# Nanobody variants against a TfoX N-terminal domain protein

The target was a TfoX N-terminal domain-containing protein from Cellulomonas, possibly a single domain of the full protein. The binder was a nanobody (VHH) of 120 residues.

Target sequence: MSDRSTHAAAEERLDRVAAGFADVPGVTLPSAGPRHFGTATLRVQGRIAAFTPGEHLVVKLPSDRVAELVTAGTGRPFPSGRPPMREWVEIVSDDVDAWHAYVAEALAYVGG

Starting nanobody: DVQLVESGGGLVQAGGSLRLSCAASGFTFSTAFMYWGRQAPGKGREWVSMISDKGNIAAYASSVKGRFTISRDNAKNTLYLQMNNLKPEDTALYYCAKTTDGPSGGPFSWGQGTQVTVSS

Co-folded model of the target and the binder:
Amino acid sequence: MSDRSTHAAAEERLDRVAAGFADVPGVTLPSAGPRHFGTATLRVQGRIAAFTPGEHLVVKLPSDRVAELVTAGTGRPFPSGRPPMREWVEIVSDDVDAWHAYVAEALAYVGG
Amino acid sequence: DVQLVESGGGLVQAGGSLRLSCAASGFTFSTAFMYWGRQAPGKGREWVSMISDKGNIAAYASSVKGRFTISRDNAKNTLYLQMNNLKPEDTALYYCAKTTDGPSGGPFSWGQGTQVTVSS
Repeated sequence: MSDRSTHAAAEERLDRVAAGFADVPGVTLPSAGPRHFGTATLRVQGRIAAFTPGEHLVVKLPSDRVAELVTAGTGRPFPSGRPPMREWVEIVSDDVDAWHAYVAEALAYVGG
Repeated sequence: DVQLVESGGGLVQAGGSLRLSCAASGFTFSTAFMYWGRQAPGKGREWVSMISDKGNIAAYASSVKGRFTISRDNAKNTLYLQMNNLKPEDTALYYCAKTTDGPSGGPFSWGQGTQVTVSS
């Protein structure tokens, strides 16, 4: 369960990370694009690659990669408390360098 | 063992250009996302740029966007950073990196760095 100040920090962090990818073809920054249920989203070719529905980064990745991250404990099933979606994973770390890396991977997957 | 060896640093006047290289070995370069970071005297480490394994996705810190270009040559296992319109605030030790667990997972493995000094 996120609180509003923690959610705002996560959204700001995604904004900062996403700005580095502004020149990637087809990218729509969270600040410039449509929101998903009130949450800013990073998109490529109109498809969501990353967003912060709570206090953590959620990214779209191939199902085998999601399973690998969950097994390693670096990702958590998303959504929690229900059958998880196979290509979505919540990232445990709030380190901005880690977010740069996961966002890059998600953009490569979704955009490719 | 993973080896990342940076070169191409030096002293350059403001407005000048340098091209940094990072020679990589000990891992499959063509499947790794690669990164440049820098550390200025008395400051913490700062992310500079990254490039995806195929080279089709690149990202830059706001302080260098438009002036720096990251690229890679997967046949030569080499990462590059072209730095144009250099400013004194670009003075730093520059190092390349990769993540240890796949394209984006785990701690970073860093090179030793190459010094860039920009005089006014």

The site was largely helical. At the start, CDR2 of the binder lay over a hydrophobic patch formed by target F21, V24, A104, L107 and A108. CDR1 met target A101, A104 and E105, while CDR3 reached a more polar area around target R65, D97 and E105. Residues were numbered sequentially along each chain, without an antibody numbering scheme.

All structures and binding effects were computed rather than measured, and they may be mistaken. Each trial made a mutation in the template, meaning the best design up to that point, and was compared with it.

## The helix face around target A104 and E105

Trial 1. Once F33M was made in CDR1, the binder was predicted to grip the target more loosely than the template did. The ring of binder F33 had rested against target A104 and E105, whereas the methionine variant could not be placed reliably. Methionine is hydrophobic too, but its flexible chain may have been a poor substitute for a flat, rigid ring.

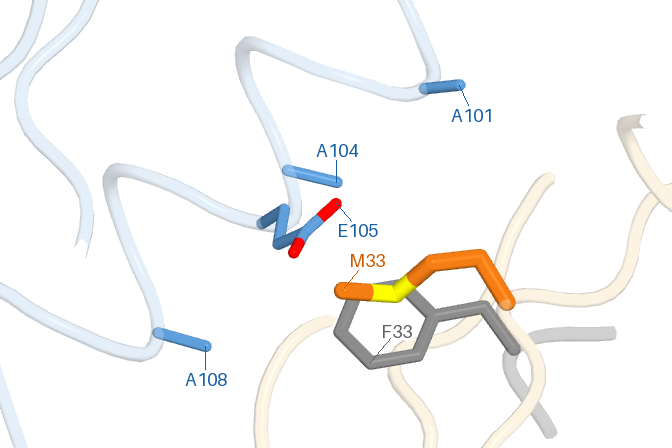
F33M beside target A101, A104, E105 and A108, with the old side chain in gray, the new one in orange and target residues in blue. These views use one predicted model apiece and draw its polar contacts as dashes; the text counts only contacts that most of the models share.

Trial 2. The binder bearing S104F in CDR3 was predicted to stick less well than the template. Binder S104 had hydrogen bonded to target R65 and E105 while sitting against target A101 and Y102. The variant's position was uncertain, but phenylalanine cannot form those bonds and probably needed more room than was available.

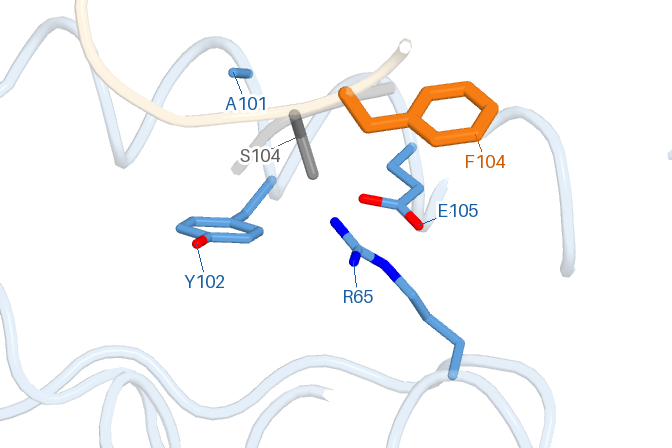
S104F with target R65, A101, Y102 and E105.

Trial 3. The mutation modeled here was S104V, and it appeared to impair binding. No dependable arrangement of the complex emerged. Valine is much smaller than phenylalanine but also lacks a hydroxyl, so the two results together suggested that serine's bonds to target R65 and E105 mattered in this template.

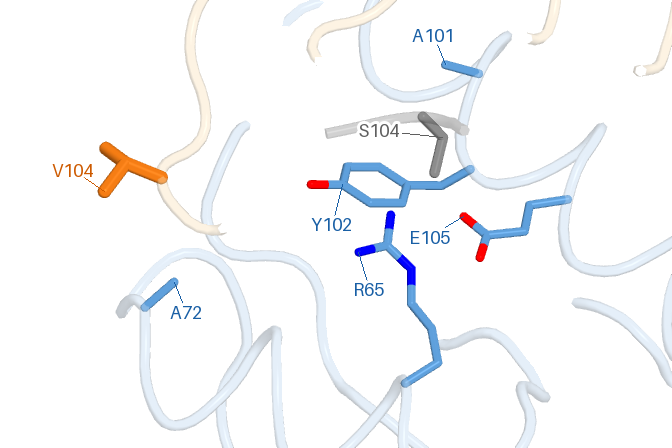
S104V laid onto the template's pose, with target R65, A101, Y102 and E105.

## The hydrophobic patch and its rim

Trial 4. With I57G in CDR2, the binder was expected to hold the target less tightly than the template. Binder I57 had nestled among target F21, V24, L107 and A108. The glycine variant had no well-defined placement, and removing the side chain presumably left that nonpolar surface uncovered while loosening the loop.

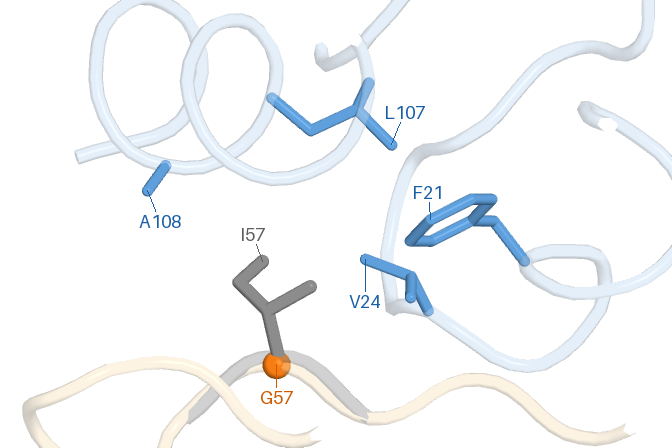
I57G laid onto the template's pose, among target F21, V24, L107 and A108.

Trial 5. The binder carrying M50F in CDR2 adhered less well than the template in the prediction. Binder M50 had lain against target F21 and A104, and no trustworthy contacts could be assigned to its replacement. Methionine can bend to fit a narrow space, which a rigid ring may have been unable to do.

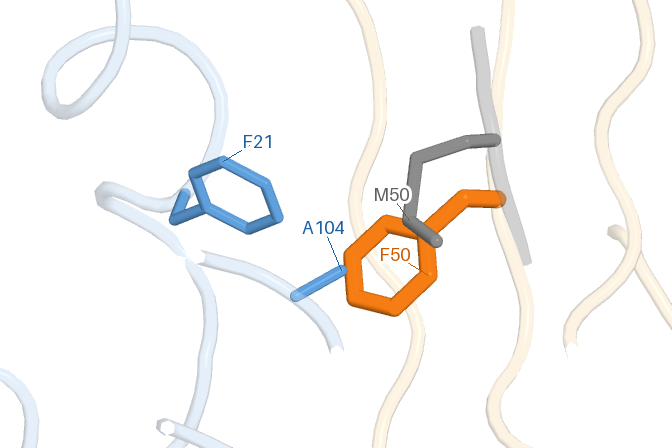
M50F next to target F21 and A104.

Trial 6. F33H was modeled next and appeared to weaken binding. The model did not settle on a binding geometry. Histidine kept a flat ring where binder F33 had met target A104 and E105, but a smaller and more polar one, so ring shape alone seemed insufficient.

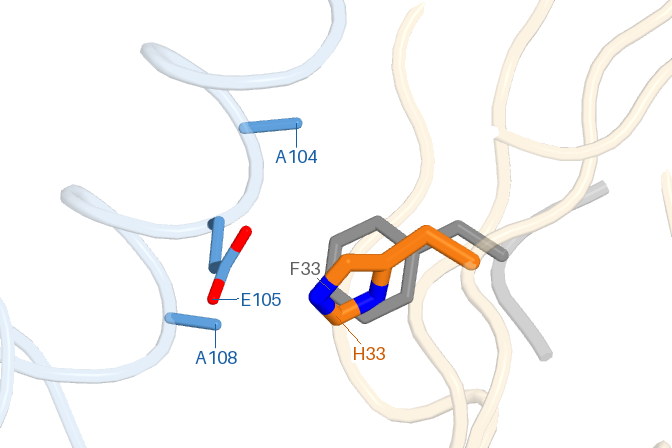
F33H facing target A104, E105 and A108.

Trial 7. Once A59L was made in CDR2, the computed grip was looser than the template's. Binder A59 had sat against target G20 and F21, while the leucine variant could not be positioned with confidence. A target glycine allows a very close approach, and a longer side chain opposite it may have held the surfaces apart.

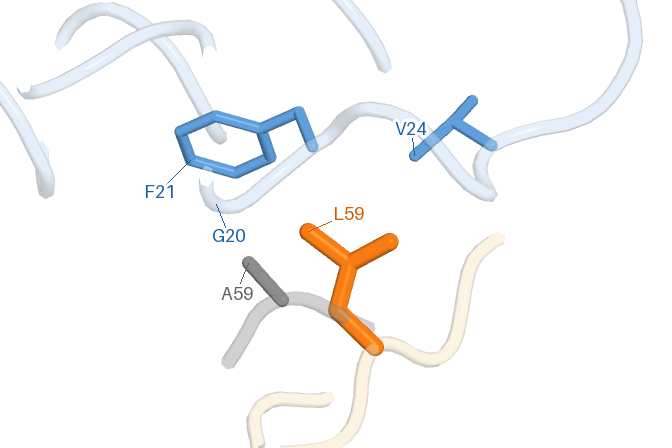
A59L near target G20, F21 and V24.

Trial 8. The binder bearing M50W was predicted to stick less well than the template. As with M50F, its placement was unresolved, and the space beside target F21 and A104 seemed to suit a pliable chain better than a bulky aromatic group. The starting design remained the template.

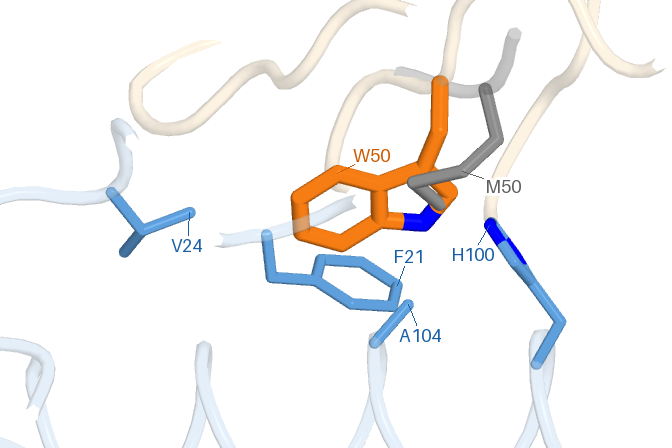
M50W with target F21, V24, H100 and A104.

## Along the helix from target D97 to A108

Trial 9. The modeled mutation was G106S in CDR3, and it appeared to enhance binding greatly. Binder G106 had made no consistent contact, and the serine only grazed target D95 and D97, but the binder shifted on the target. Binder D101 gained a salt bridge to target R65 and contact with target L69, although it also approached the like charge of target E68. Binder P103 left target E105, and binder S104 lost its hydrogen bond to target R65 and its contact with target A101.

Serine restricts the backbone more than glycine does, so the benefit may have come from a different seating of the loop more than from the serine's own contacts. G106S was carried forward.

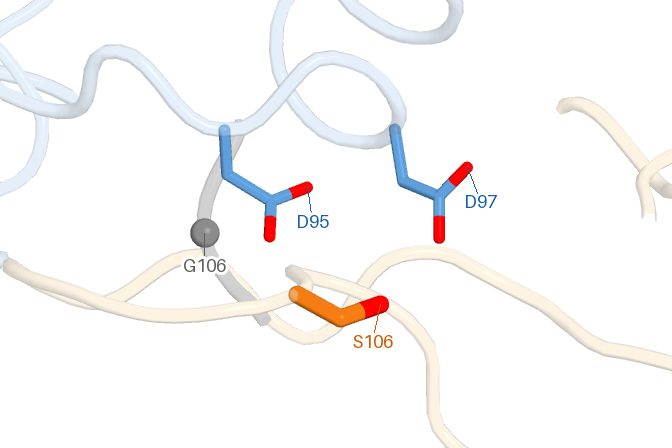
G106S near target D95 and D97, with the old binder laid onto the new pose.

Trial 10. With F33N in place, the binder was predicted to grip far more loosely than the new template. Binder F33 had by then covered target A104, E105 and A108, whereas asparagine only brushed the first two. Like the methionine and histidine results, this pointed to a need for a broad nonpolar ring against the helix.

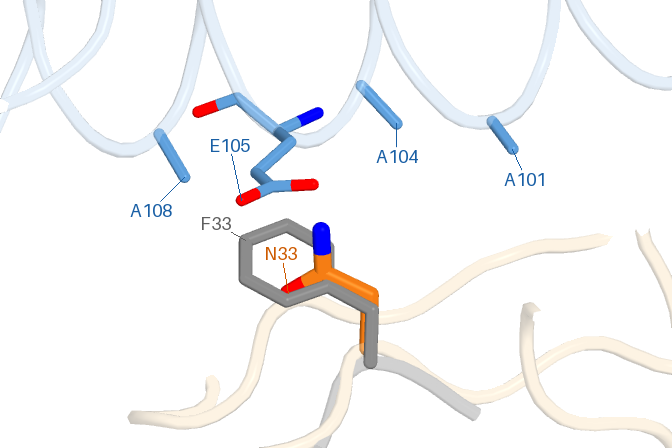
F33N opposite target A101, A104, E105 and A108.

Trial 11. The binder carrying F108N in CDR3 was computed to stick far less well than the template. Binder F108 had leaned on target D97 and A101, and the variant gave no reliable geometry. A short polar amide probably could not replace the surface that the ring had supplied at this end of the helix.

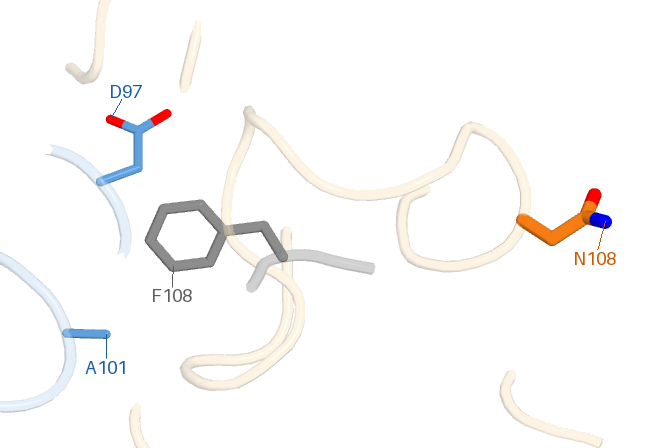
F108N laid onto the template's pose, beside target D97 and A101.

Trial 12. When S106P was modeled, it appeared to impair binding. Binder S106 had lightly touched target D95 and D97, and proline kept only the faint contact with target D95. Stiffness alone therefore seemed not to be what this position needed: proline lacks both the hydroxyl and the backbone NH, and may have bent the loop differently. Serine was retained.

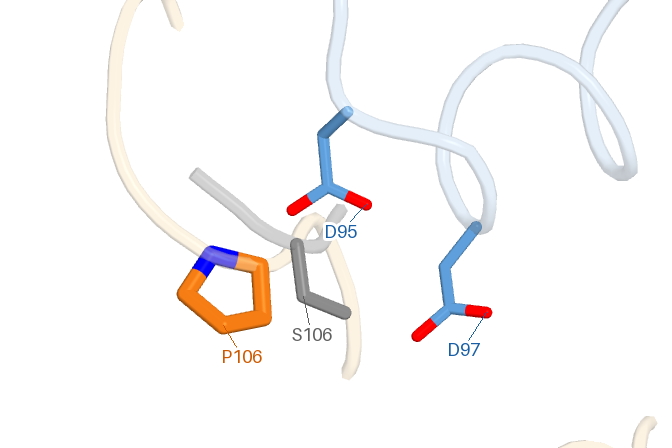
S106P with target D95 and D97.

## CDR3 and the loop around target T74

Trial 13. Once G102P was made, the binder was predicted to grip more tightly than the template. Proline kept the backbone hydrogen bond that glycine had made to target T74, and neighboring binder D101 gained a backbone hydrogen bond to the same residue. The ring plausibly held this part of CDR3 in a shape suited to the target loop. G102P joined G106S in the template.

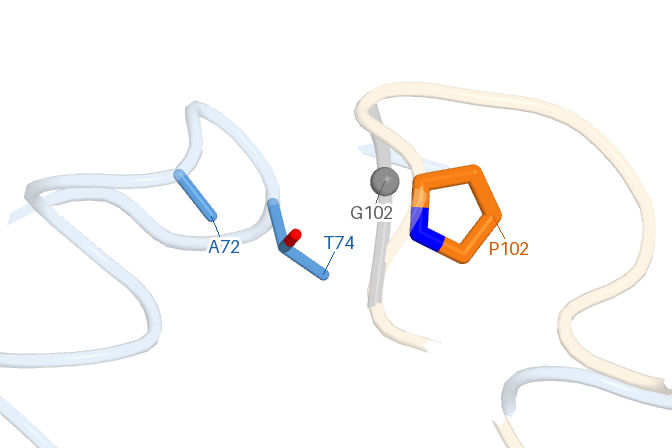
G102P beside target A72 and T74.

Trial 14. The binder bearing P103T adhered far less well than the template in the model. Binder P103 had skimmed target A72, G73, T74, V92 and S93, of which threonine reached only A72. Binder D101 also lost its salt bridge to target R65 and its contact with target L69. Its separation from the like charge of target E68 apparently did not compensate.

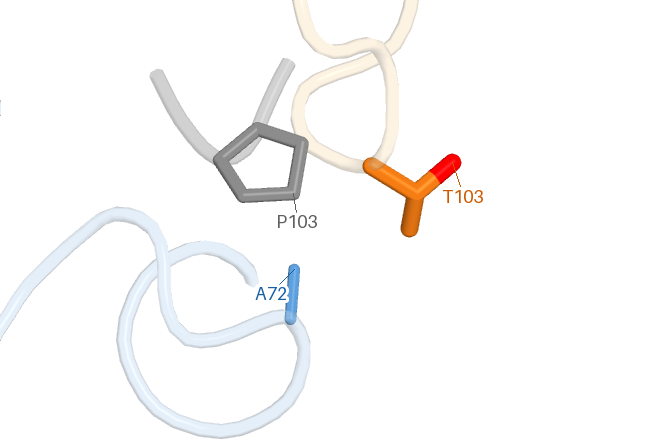
P103T near target A72, with the old binder laid onto the new pose.

Trial 15. The mutation modeled here was P103S, and it appeared to weaken binding severely. Serine likewise only grazed target A72, and binder D101 again withdrew from target R65, E68 and L69, although binder P102 gained contact with target E68. Similar losses with branched and unbranched side chains suggested that the missing proline ring was the cause, perhaps because it had oriented binder D101.

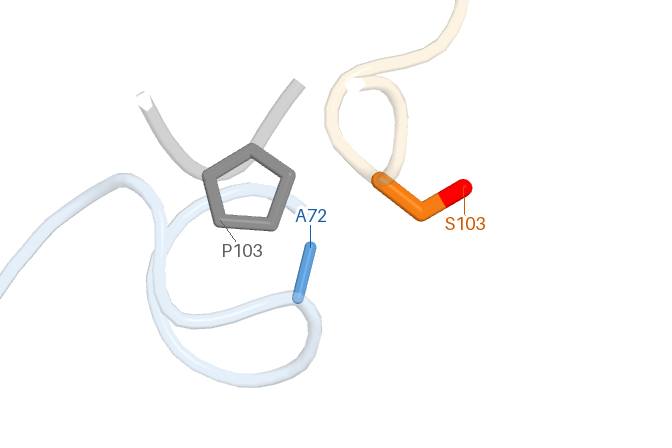
P103S and target A72, with the old binder laid onto the new pose.

## CDR2 over target F21 and V24

Trial 16. With A59F, the expected grip was far looser than the template's. Binder A59 had contacted target F21, and phenylalanine reached target V24 and A104 as well. However, binder W47 lost contact with target G20, binder Y60 lost its backbone hydrogen bond to that glycine, and binder S106 lost a hydrogen bond it had by then formed with target D97. As with A59L, added bulk seemed to disturb the fit of the surrounding interface.

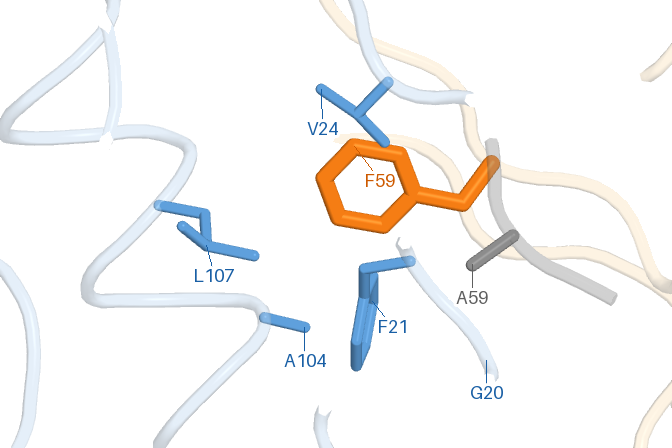
A59F among target G20, F21, V24, A104 and L107.

Trial 17. The binder carrying I57L was predicted to stick far better than the template. In this template binder I57 had met target V24, L107 and A108, and leucine kept these while adding target F21. Binder Y35 moved from target A101 to lie against target H100 and hydrogen bond with it. The backbone hydrogen bonds from binder Y60 to target G20 and from binder P102 to target T74 were lost.

Leucine has the same size as isoleucine but branches one carbon farther from the backbone, which may have let it fill the patch more closely. I57L was carried forward.

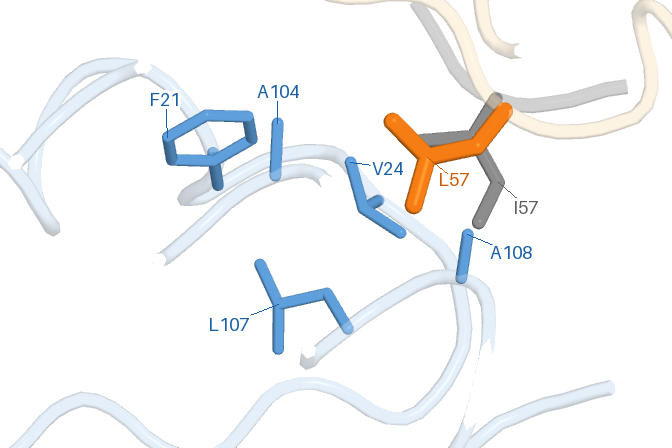
I57L among target F21, V24, A104, L107 and A108.

Trial 18. L57G was then modeled and appeared to impair binding greatly. It removed the side chain that had spanned target F21, V24, L107 and A108, and the binder could no longer be placed with any certainty. Together with I57G, this suggested that the patch needed a substantial hydrophobic side chain here.

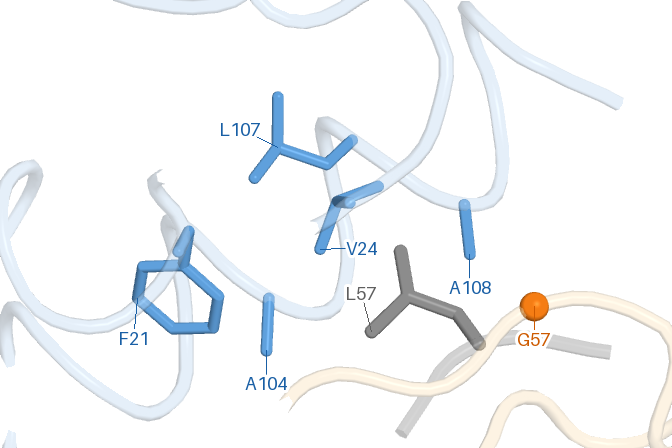
L57G laid onto the template's pose, with target F21, V24, A104, L107 and A108.

## CDR3 beside target A72

Trial 19. Once P103Q was made, the binder was predicted to hold the target far more loosely than the template did. Of proline's light contacts, glutamine kept only target A72. Binder P102 gained contact with target L69, but binder D101 lost its salt bridge to target R65 and moved away from target E68, and binder L57 lost target F21. A longer polar side chain thus seemed no more able than the short ones to maintain the loop's shape.

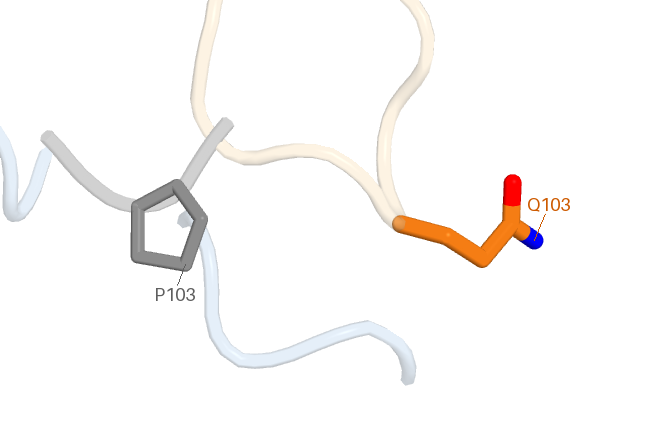
P103Q with the old binder laid onto the new pose and no target residue close enough to be drawn.

## The whole interface

The best design was the variant from trial 17, which carried I57L/G102P/G106S. It was predicted to bind far better than the starting nanobody, and its interface was modeled with confidence.

Final nanobody: DVQLVESGGGLVQAGGSLRLSCAASGFTFSTAFMYWGRQAPGKGREWVSMISDKGNLAAYASSVKGRFTISRDNAKNTLYLQMNNLKPEDTALYYCAKTTDPPSGSPFSWGQGTQVTVSS

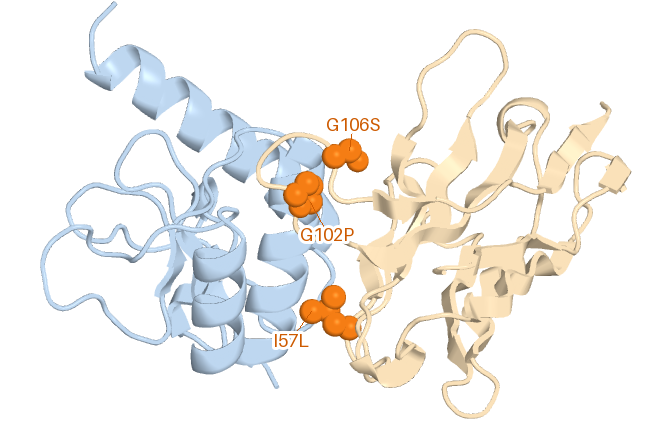
The final complex, with the target in pale blue, the binder in pale orange and the side chains of I57L/G102P/G106S as orange spheres.

Over the hydrophobic patch, the predictions favored closely fitted nonpolar side chains on the binder: leucine at 57, flexible methionine at 50 and small alanine at 59, all meeting target F21. Along the helix they favored phenylalanine at binder 33, against target A104, E105 and A108, and at binder 108, against target D97. Further support came from positions that were never varied. Binder Y35 and W47 met target H100, binder P107 lay against target D97, A98 and A101, and binder K65 formed a salt bridge with target D23.

On the polar side, the favored design presented an acidic residue, binder D101, to target R65. This aspartate also contacted target L69 and hydrogen bonded to target T74 and Y102, despite the nearby negative charges of target E68 and E105. It was not itself mutated, so its importance was inferred from the salt bridge that appeared with G106S and vanished with every replacement of binder P103. The predictions preferred proline at binder 102 and 103 and serine at 106, probably for shaping the loop, since none was a main contact in the final complex.

The changes to avoid, according to the predictions, were glycine at binder 57, extra bulk at 50 or 59, replacement of the ring at 33 or 108 with a polar or flexible side chain, polar substitutes for proline at 103, and glycine or proline at 106. Hydrophobic replacements for binder S104 were also disfavored, though they were tried only in the starting design. Overall, the predictions favored a binder that covered the nonpolar surface without crowding it and held CDR3 in position to reach target R65.